User: The target is nuclear transport factor 2 from Rhizoctonia solani.

Target sequence: MASPTPAQITDQLATFYYASLSGDRSQLANIYKDGSTLSWEGAQFQGPPAILEKIKAFPEGVQFKVTTKDFQICGDKMLVLVTGQLITDPNAQPLHFSQSFVLAGDGVGGFYVANDIFRLNYG

Starting binder: QLDFVRAEIDYLGGRLRIAAANGYLYLVTEFPDGSEIVSAEPATPENLDEVVRRSRREFARWIERFKAQ

Modelled complex:
């Protein structure tokens, strides 16, 4: 089995992350480590329990329509930028969001999310 | 790691794909402009047909909504 390319890692991350938000959000604990941080609309959370508590508090039924997925290799880390729409109600106007991830090596050939920033973009 | 089990359903330029991985069924709605909505549900032999039927209805609604806008 060949190792995934940076583009494949980016796509796999985005698919896993947003699908987990729509389903079993507890799965997202698996992409963070004790030193990981989440900034969600400016509020800061550290470590999987605190990050997951915030993620689980997000309203049910919200969908993410991913428009772009970009990456850059930064030394031994990978920056990922996702943009798209946040859909809170099928009849309401979608909101726009940006989310960035810094992926770091886990020491055994995989990656984890070291830093995570979510921001709604109010025009 | 995700593997796609091909169930391609085309509608108004959109595509629904269903994939199984890690005990979940991943449901990918691809819009004509290349954007995607993804979701996942636990995978069991018992729920597969229901998930597919529900997913087709949701997919059609998503495509119609964003096509009309």
């Amino acid at each position: 089995m060949a190792s995934p390319t940076p583009a494949q890692i980016t796509d796999q991350l985005a698919t896993f992350y947003y699908a987990s938000l729509s389903g079993d959000r507890s799965q997202l604990a698996n992409i963070y480590k004790d030193g990981s941080t989440l900034s969600w609309e400016g509020a800061q959370f550290q470590g999987p329990p605190a990050i997951l508590e915030k993620i689980k508090a997000f309203p049910e039924g919200v969908q993410f329509k991913v428009t772009t997925k970009d990456f850059q290799i930064c030394g031994d880390k990978m920056l990922v930028l996702v943009t798209g729409q946040l859909i809170t109600d099928p009849n309401a106007q979608p909101l726009h969001f940006s989310q960035s991830f810094v992926l770091a090596g886990d020491g055994v050939g995989g990656f984890y999310v070291a830093n995570d920033i979510f921001r709604l973009n109010y025009g | 790691q995700l593997d796609f089990v091909r169930a391609e359903i085309d509608y108004l330029g959109g595509r629904l794909r269903i994939a199984a991985a890690n005990g979940y069924l991943y449901l990918v709605t691809e819009f004509p402009d290349g954007s995607e909505i993804v979701s996942a549900e636990p995978a069991t032999p018992e729920n597969l047909d229901e998930v597919v039927r529900r997913s087709r209805r949701e997919f059609a609604r998503w495509i119609e909504r964003f096509k009309a806008q």

Advisor: Every structure and every change in binding described here is a computed prediction, not a measurement.

User: What do the binder substitutions Y24F and V38I do together?

Advisor: They are predicted to leave binding about the same. On the binder's third strand, Tyr24 hydrogen-bonds to target Asp24 and rests against Gln27. Phenylalanine lacks the hydroxyl for that bond and lies against target Gly23 and Asp24 instead. On the fourth strand, Ile38 keeps valine's contacts with target Tyr18 and Ala19 and adds a backbone hydrogen bond to Phe64. Gains and losses may cancel, and the starting design remains the running best.

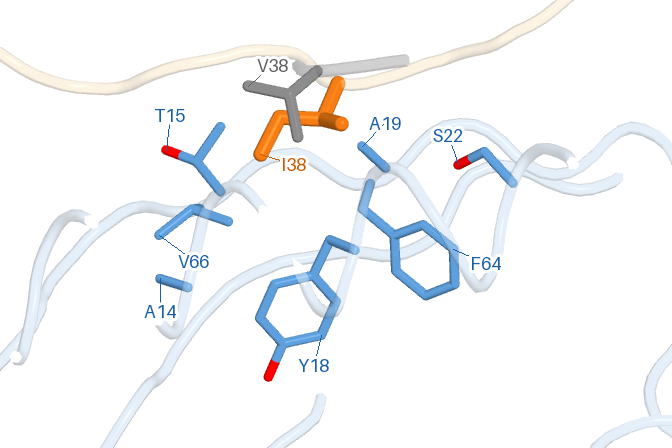
V38I near target Tyr18, Ala19 and Phe64, with the old side chain in gray, the new one in orange and target residues in blue. Only one of the repeated predictions is pictured each time, with dashes for its possible hydrogen bonds; the text goes by what most predictions agree on, which may be fewer bonds.

User: What about F31K with E36Q?

Advisor: This variant is predicted to impair binding greatly. In the running best, Phe31 on the third strand lies against target Lys65, while Glu36 on the fourth pairs its backbone with target Val66 and forms a salt bridge with Lys69. The variant cannot be placed reliably on the target, so its contacts are unknown. Adding a positive charge and removing a negative one beside two target lysines is a plausible cause. Neither substitution is kept.

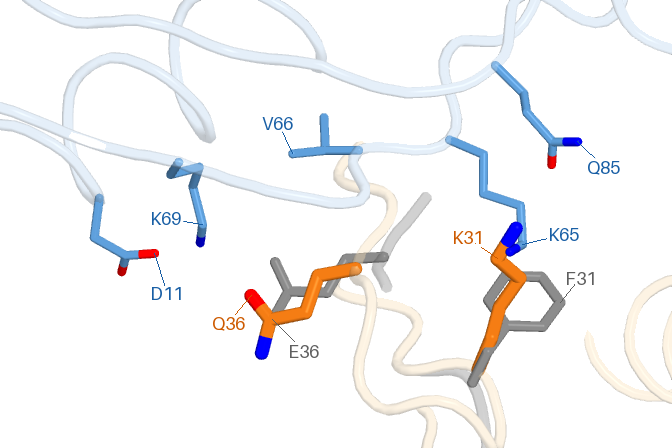
E36Q and F31K laid onto the earlier design's pose, with target Asp11, Lys65, Val66 and Lys69.

User: How do S55A and A60E, in the binder's helix, fare?

Advisor: The pair is predicted to improve binding and gives a new running best. Neither position touches the target consistently, before or after, although binder Tyr26 gains a contact with target Phe16. Alanine generally suits a helix better than serine, so the effect might come through the binder's fold, but neither substitution can be credited alone.

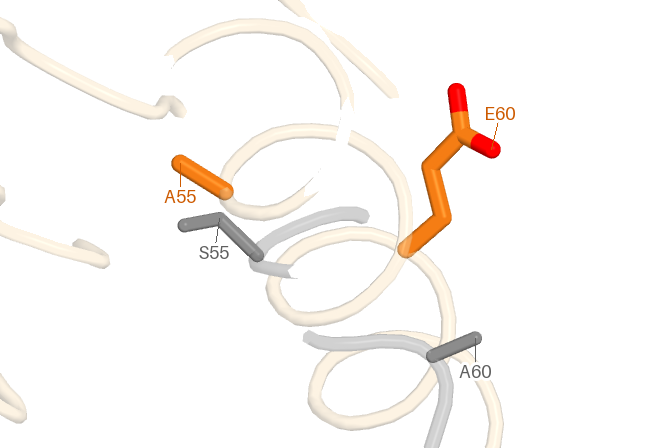
S55A and A60E, with no target residue near enough to draw.

User: And V38A with W62R?

Advisor: Together they are predicted to impair binding, so the running best stands. The smaller Ala38 touches target Thr15 and Ala19, where valine touches Tyr18 and Ala19. In the binder's helix, Trp62 rests on target Ile87, whereas arginine only grazes Gln63. Losing a large ring against a hydrophobic side chain could be costly, though this variant does not separate the two substitutions.

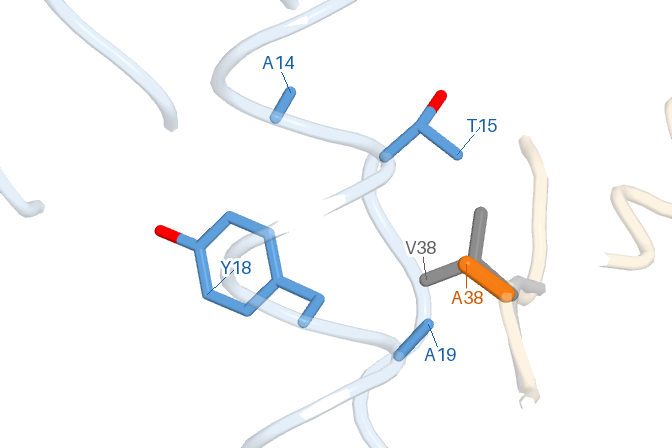
V38A beside target Thr15, Tyr18 and Ala19.

User: What does A40Q do by itself?

Advisor: It is predicted to improve binding, and it is carried forward. Ala40, on the binder's fourth strand, hardly reaches target Ala19. Glutamine lies against that residue and hydrogen-bonds to target Ser20 and the backbone of Asp24. The likely benefit is a side chain long enough to cross the gap, with an amide tip that finds polar partners there.

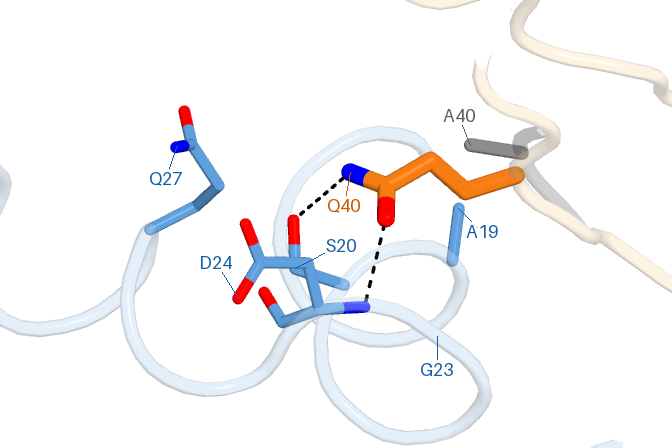
A40Q with target Ala19, Ser20 and Asp24.

User: What happens with F31D?

Advisor: Binding is predicted to be severely impaired. Aspartate forms a salt bridge with target Lys65 in place of the ring's packing, and binder Trp62 loses its contact with target Ile87. Lysine has a long hydrocarbon stem as well as a charged tip, and the result suggests that covering the stem is worth more here than pairing with the charge. The binder keeps Phe31.

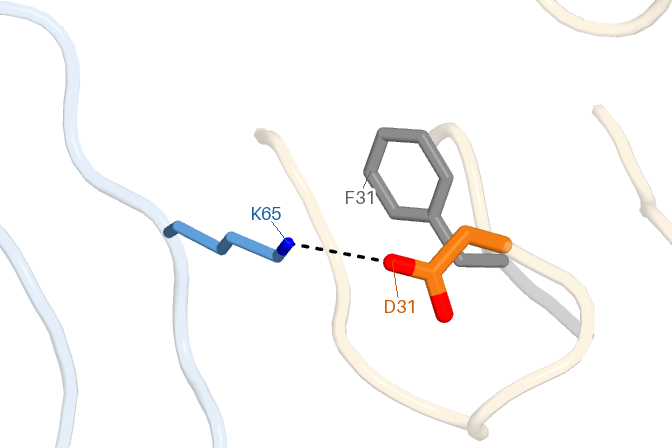
F31D next to target Lys65.

User: How does the variant with Y26V and I37L compare?

Advisor: Predicted binding is essentially unchanged, and neither substitution is adopted. On the third strand, Val26 retains tyrosine's contact with target Ala19 but loses Phe16. On the fourth, Leu37 reaches target Gln63 and Phe64 as well as the Lys65 that isoleucine touches. Binder Gln40 also trades its hydrogen bond to target Ser20 for one to Gln27. Broader packing on one strand may offset thinner packing on the other.

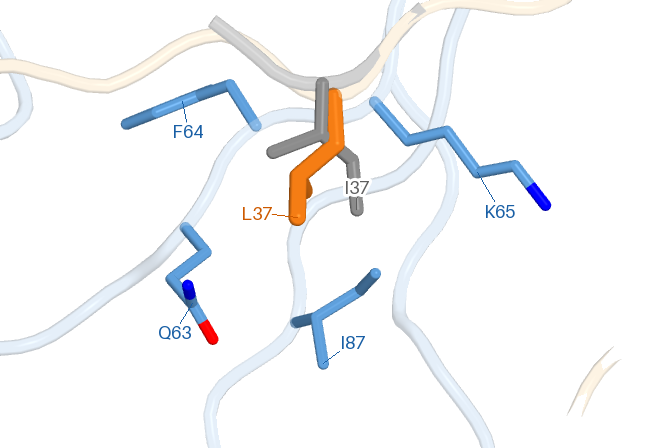
I37L among target Gln63, Phe64, Lys65 and Ile87.

User: What about L27F with V38A?

Advisor: This combination is predicted to improve binding and becomes the running best. Position 27, on the third strand, has no lasting target contact as either residue. Ala38 again exchanges target Tyr18 for Thr15 while keeping Ala19. Elsewhere, binder Leu2 meets target Gln12, and binder Gln40 meets target Gly23. Alanine is evidently acceptable in this setting, which casts suspicion on W62R in the earlier pair without showing which substitution helps here.

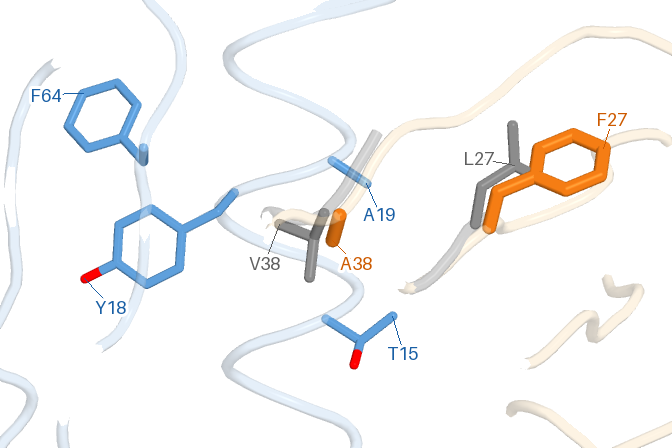
V38A and L27F, with target Thr15, Tyr18, Ala19 and Phe64.

User: What is the effect of R17L and F66L?

Advisor: They are predicted to impair binding and are dropped. Arg17, on the binder's second strand, forms a salt bridge with target Asp11 that leucine cannot make. In the helix, Phe66 brushes target Lys65, while Leu66 has no regular partner on the target. Binder Trp62 also loses target Ile87. Either the missing charge pair or looser helix packing could be responsible.

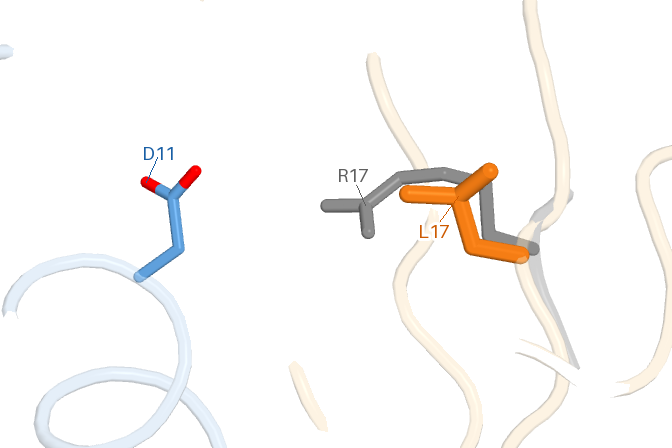
R17L near target Asp11.

User: And Q1G together with R65P?

Advisor: That variant is predicted to impair binding sharply, so it is set aside. The binder's first residue makes no persistent target contact in either form. Arg65 lightly touches target Pro90, a contact that proline loses, and binder Leu2 comes away from target Gln12. These small losses hardly explain so large an effect. Proline may disrupt the helix at position 65, and glycine may loosen the chain beside Leu2.

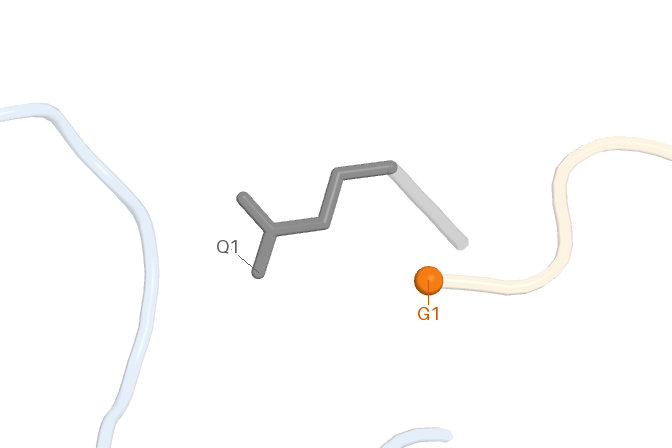
Q1G, with the old binder laid onto the new pose and no target residue close enough to draw.

User: What do A7P and L48R do?

Advisor: They are predicted to improve binding, and both join the running best. Neither loop position 7 nor helix position 48 engages the target steadily, before or after, and binder Tyr26 loses a contact with target Thr15. The contacts do not explain the gain. Proline might stiffen the loop, but that is conjecture.

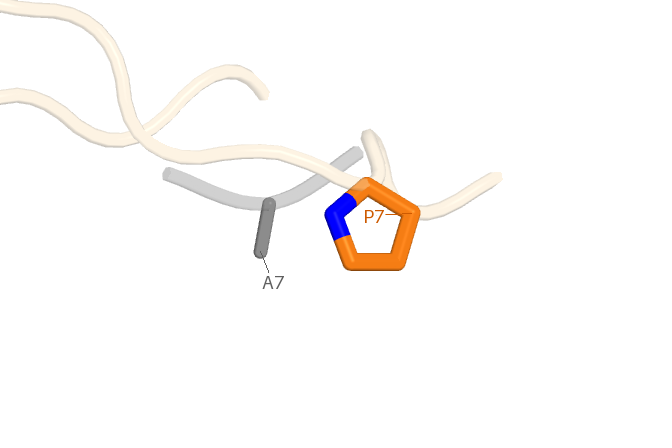
A7P, with no target residue within drawing range.

User: How about D3R with E58R?

Advisor: No appreciable change in binding is predicted, and the running best stays as it is. Both substitutions reverse a charge, one in a loop and one in the helix, but neither site holds a target contact with either charge. Binder Glu36 gains packing against target Val66, and binder Ile37 against target Gln63, with no evident net benefit.

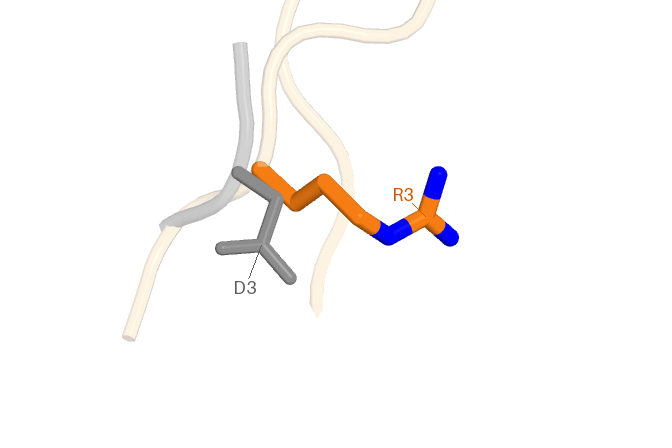
D3R, with no target residue close enough to show.

User: What comes of V28I and S39D?

Advisor: The two are predicted to impair binding, and neither is retained. On the third strand, Ile28 touches target Thr15 as valine does. On the fourth, Ser39 only skims target Ala19, whereas aspartate hydrogen-bonds to Gln63. Binder Gln40 adds a hydrogen bond to target Gln27, so the contacts alone do not account for the decline. Stripping water from a charged group, or fitting in the bulkier isoleucine, may cost more than the new bonds return.

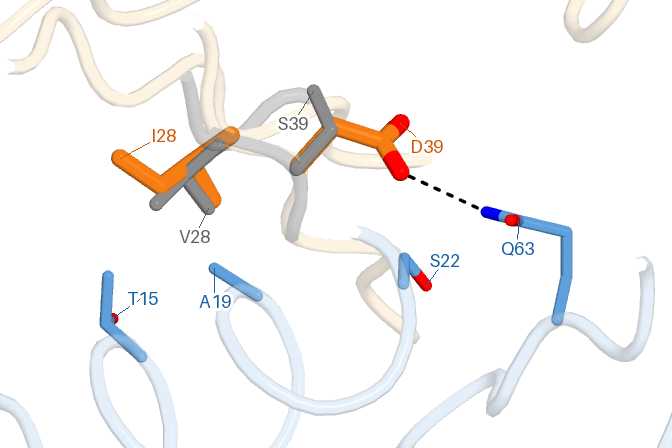
S39D and V28I, with target Thr15, Ala19 and Gln63.

User: And F31L with S39N?

Advisor: Binding is predicted to stay about level, so the running best is unchanged. Leu31 lies against target Lys65 as phenylalanine does, consistent with a preference for a nonpolar side chain there. Asn39 replaces serine's faint contact with target Ala19 by a hydrogen bond to Gln63. That bond has now appeared in two variants without a predicted gain, although a second substitution accompanies it each time.

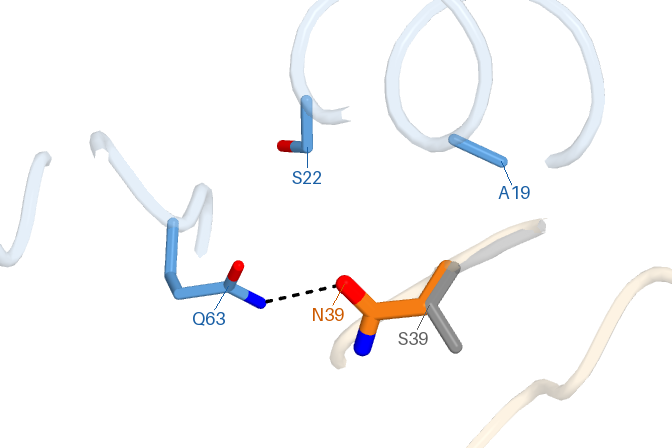
S39N near target Ala19, Ser22 and Gln63.

User: What about S39A with F66R?

Advisor: This pair is predicted to impair binding heavily and is discarded. Ala39 grazes target Ala19 much as serine does, while Arg66 loses phenylalanine's light contact with target Lys65. Binder Gln40 also loses its hydrogen bond to target Ser20, and binder Trp62 its contact with target Gln63. A positive charge near that lysine could unsettle the helix's fit, but a contribution from S39A cannot be excluded.

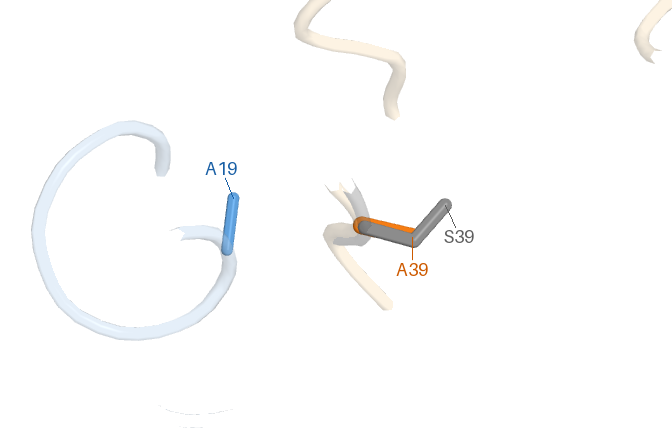
S39A beside target Ala19.

User: How do D3R and R6G fare together?

Advisor: They are predicted to improve binding, making this the running best. Neither loop position has a stable target contact before or after. Between them, however, binder Phe4 now settles against target Asp11 and Thr15. Binder Glu36 also gains packing with target Val66, while binder Gln40 loses target Gly23. Glycine may let the loop bend to present the ring. D3R brings no predicted gain alongside E58R, which hints at a role for R6G without isolating it.

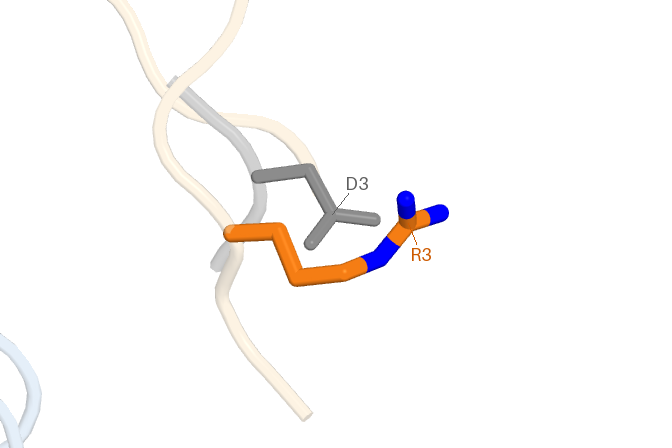
D3R, with no target residue near enough to appear.

User: What does Q40K do?

Advisor: It leaves predicted binding much the same, and Gln40 stays. Lysine preserves the contact with target Ala19 and the hydrogen bonds to Ser20 and the Asp24 backbone. It also lies against those last two residues and adds a hydrogen bond to target Gln27, while binder Tyr24 loses its packing against target Asp24. Another long hydrogen-bond donor apparently serves about equally well.

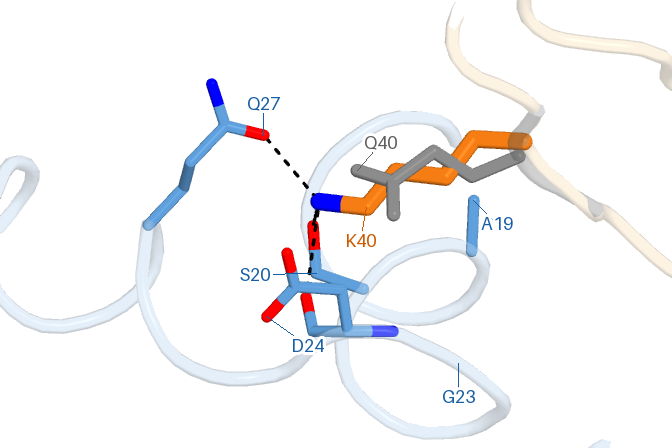
Q40K with target Ala19, Ser20, Asp24 and Gln27.

User: And Q40L?

Advisor: Leucine is predicted to impair binding greatly and is not kept. It cannot make glutamine's hydrogen bonds to target Ser20 and Asp24, and it holds no steady contact at all. The binder shifts on the target, with its Leu2, Phe4 and Tyr24 losing their packing against target Gln12, Asp11 and Asp24, respectively. This suggests that the polar tip at position 40 helps seat the whole binder.

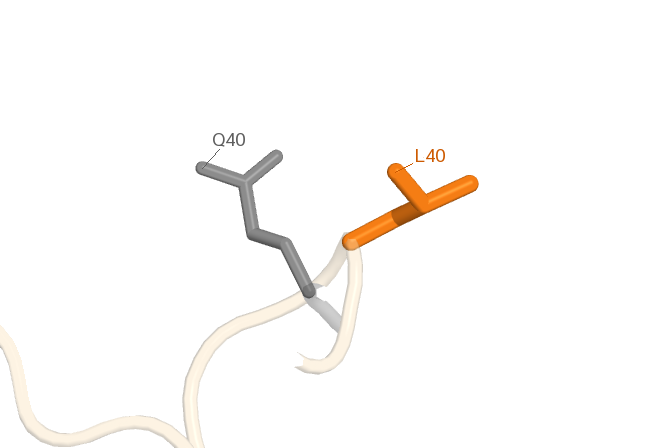
Q40L, with the old binder laid onto the new pose and no target residue near enough to show.

User: What about Q40I with T44D?

Advisor: These are also predicted to impair binding by a wide margin, and neither is carried forward. Ile40 still touches target Ala19 but lacks glutamine's hydrogen bonds. Loop position 44 has no consistent target contact either way. Binder Phe4 leaves target Asp11 and Thr15, and binder Tyr24 trades packing against target Asp24 for a hydrogen bond to Gln27. T44D may contribute, but the result fits a need for a polar tip at position 40.

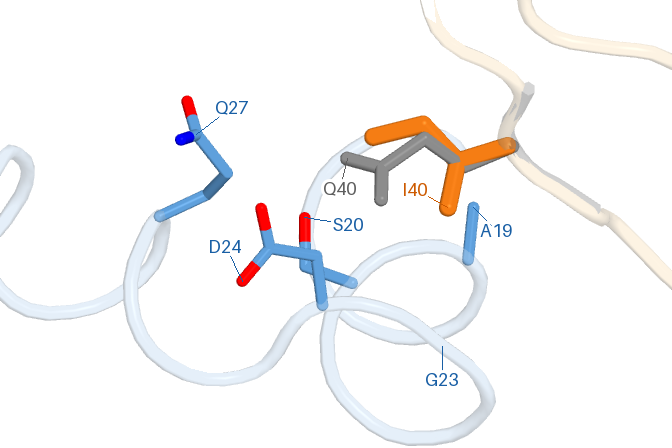
Q40I with target Ala19, Ser20, Asp24 and Gln27.

User: Which design is best overall?

Advisor: It is the one reached with D3R and R6G, which also carries A7P, L27F, V38A, A40Q, L48R, S55A and A60E. Together these are predicted to improve binding greatly over the start, and the interface is modelled with confidence.

Final binder: QLRFVGPEIDYLGGRLRIAAANGYLYFVTEFPDGSEIASQEPATPENRDEVVRRARREFERWIERFKAQ

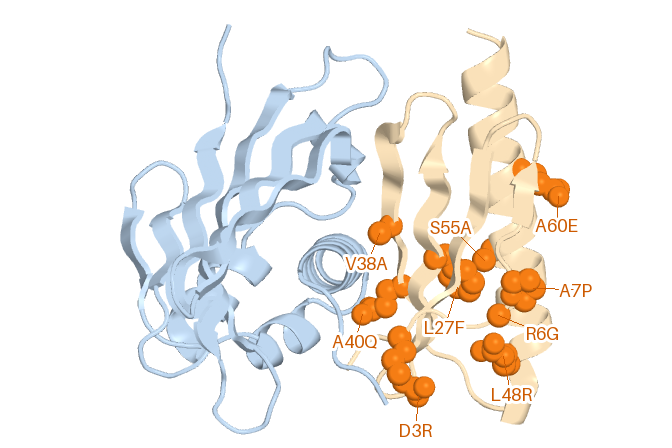
The whole final complex, with the target pale blue, the binder pale orange and side chains that differ from the start as orange spheres.

User: What does this target want from a binder?

Advisor: The predictions favor a strand that pairs its backbone with target Val66, as the binder does at Glu36, with side chains covering the target helix around Thr15, Phe16 and Ala19. Binder Leu2, Phe4, Tyr26, Val28 and Ala38 supply that largely nonpolar cover, and binder Tyr24 hydrogen-bonds to target Asp24.

The clearest preferences come from single substitutions. Binder position 40 favors a long hydrogen-bond donor, glutamine or lysine, that reaches target Ser20 and the Asp24 backbone. Position 31 favors a nonpolar side chain against target Lys65, which binder Ile37 also touches. Phenylalanine suits it, and leucine appears tolerated.

Less directly, paired substitutions favor keeping the salt bridges from binder Arg17 to target Asp11 and from binder Glu36 to target Lys69, along with the aromatic Trp62 and Phe66 in the binder's helix, although those two lack firm target contacts in the final model. Positions away from the interface also deserve attention, since several predicted gains arise there.

The predictions argue against leucine or isoleucine at binder position 40 and a charge at 31, even one that forms a salt bridge. More tentatively, they disfavor arginine at 62 or 66, proline at 65 and aspartate at 39.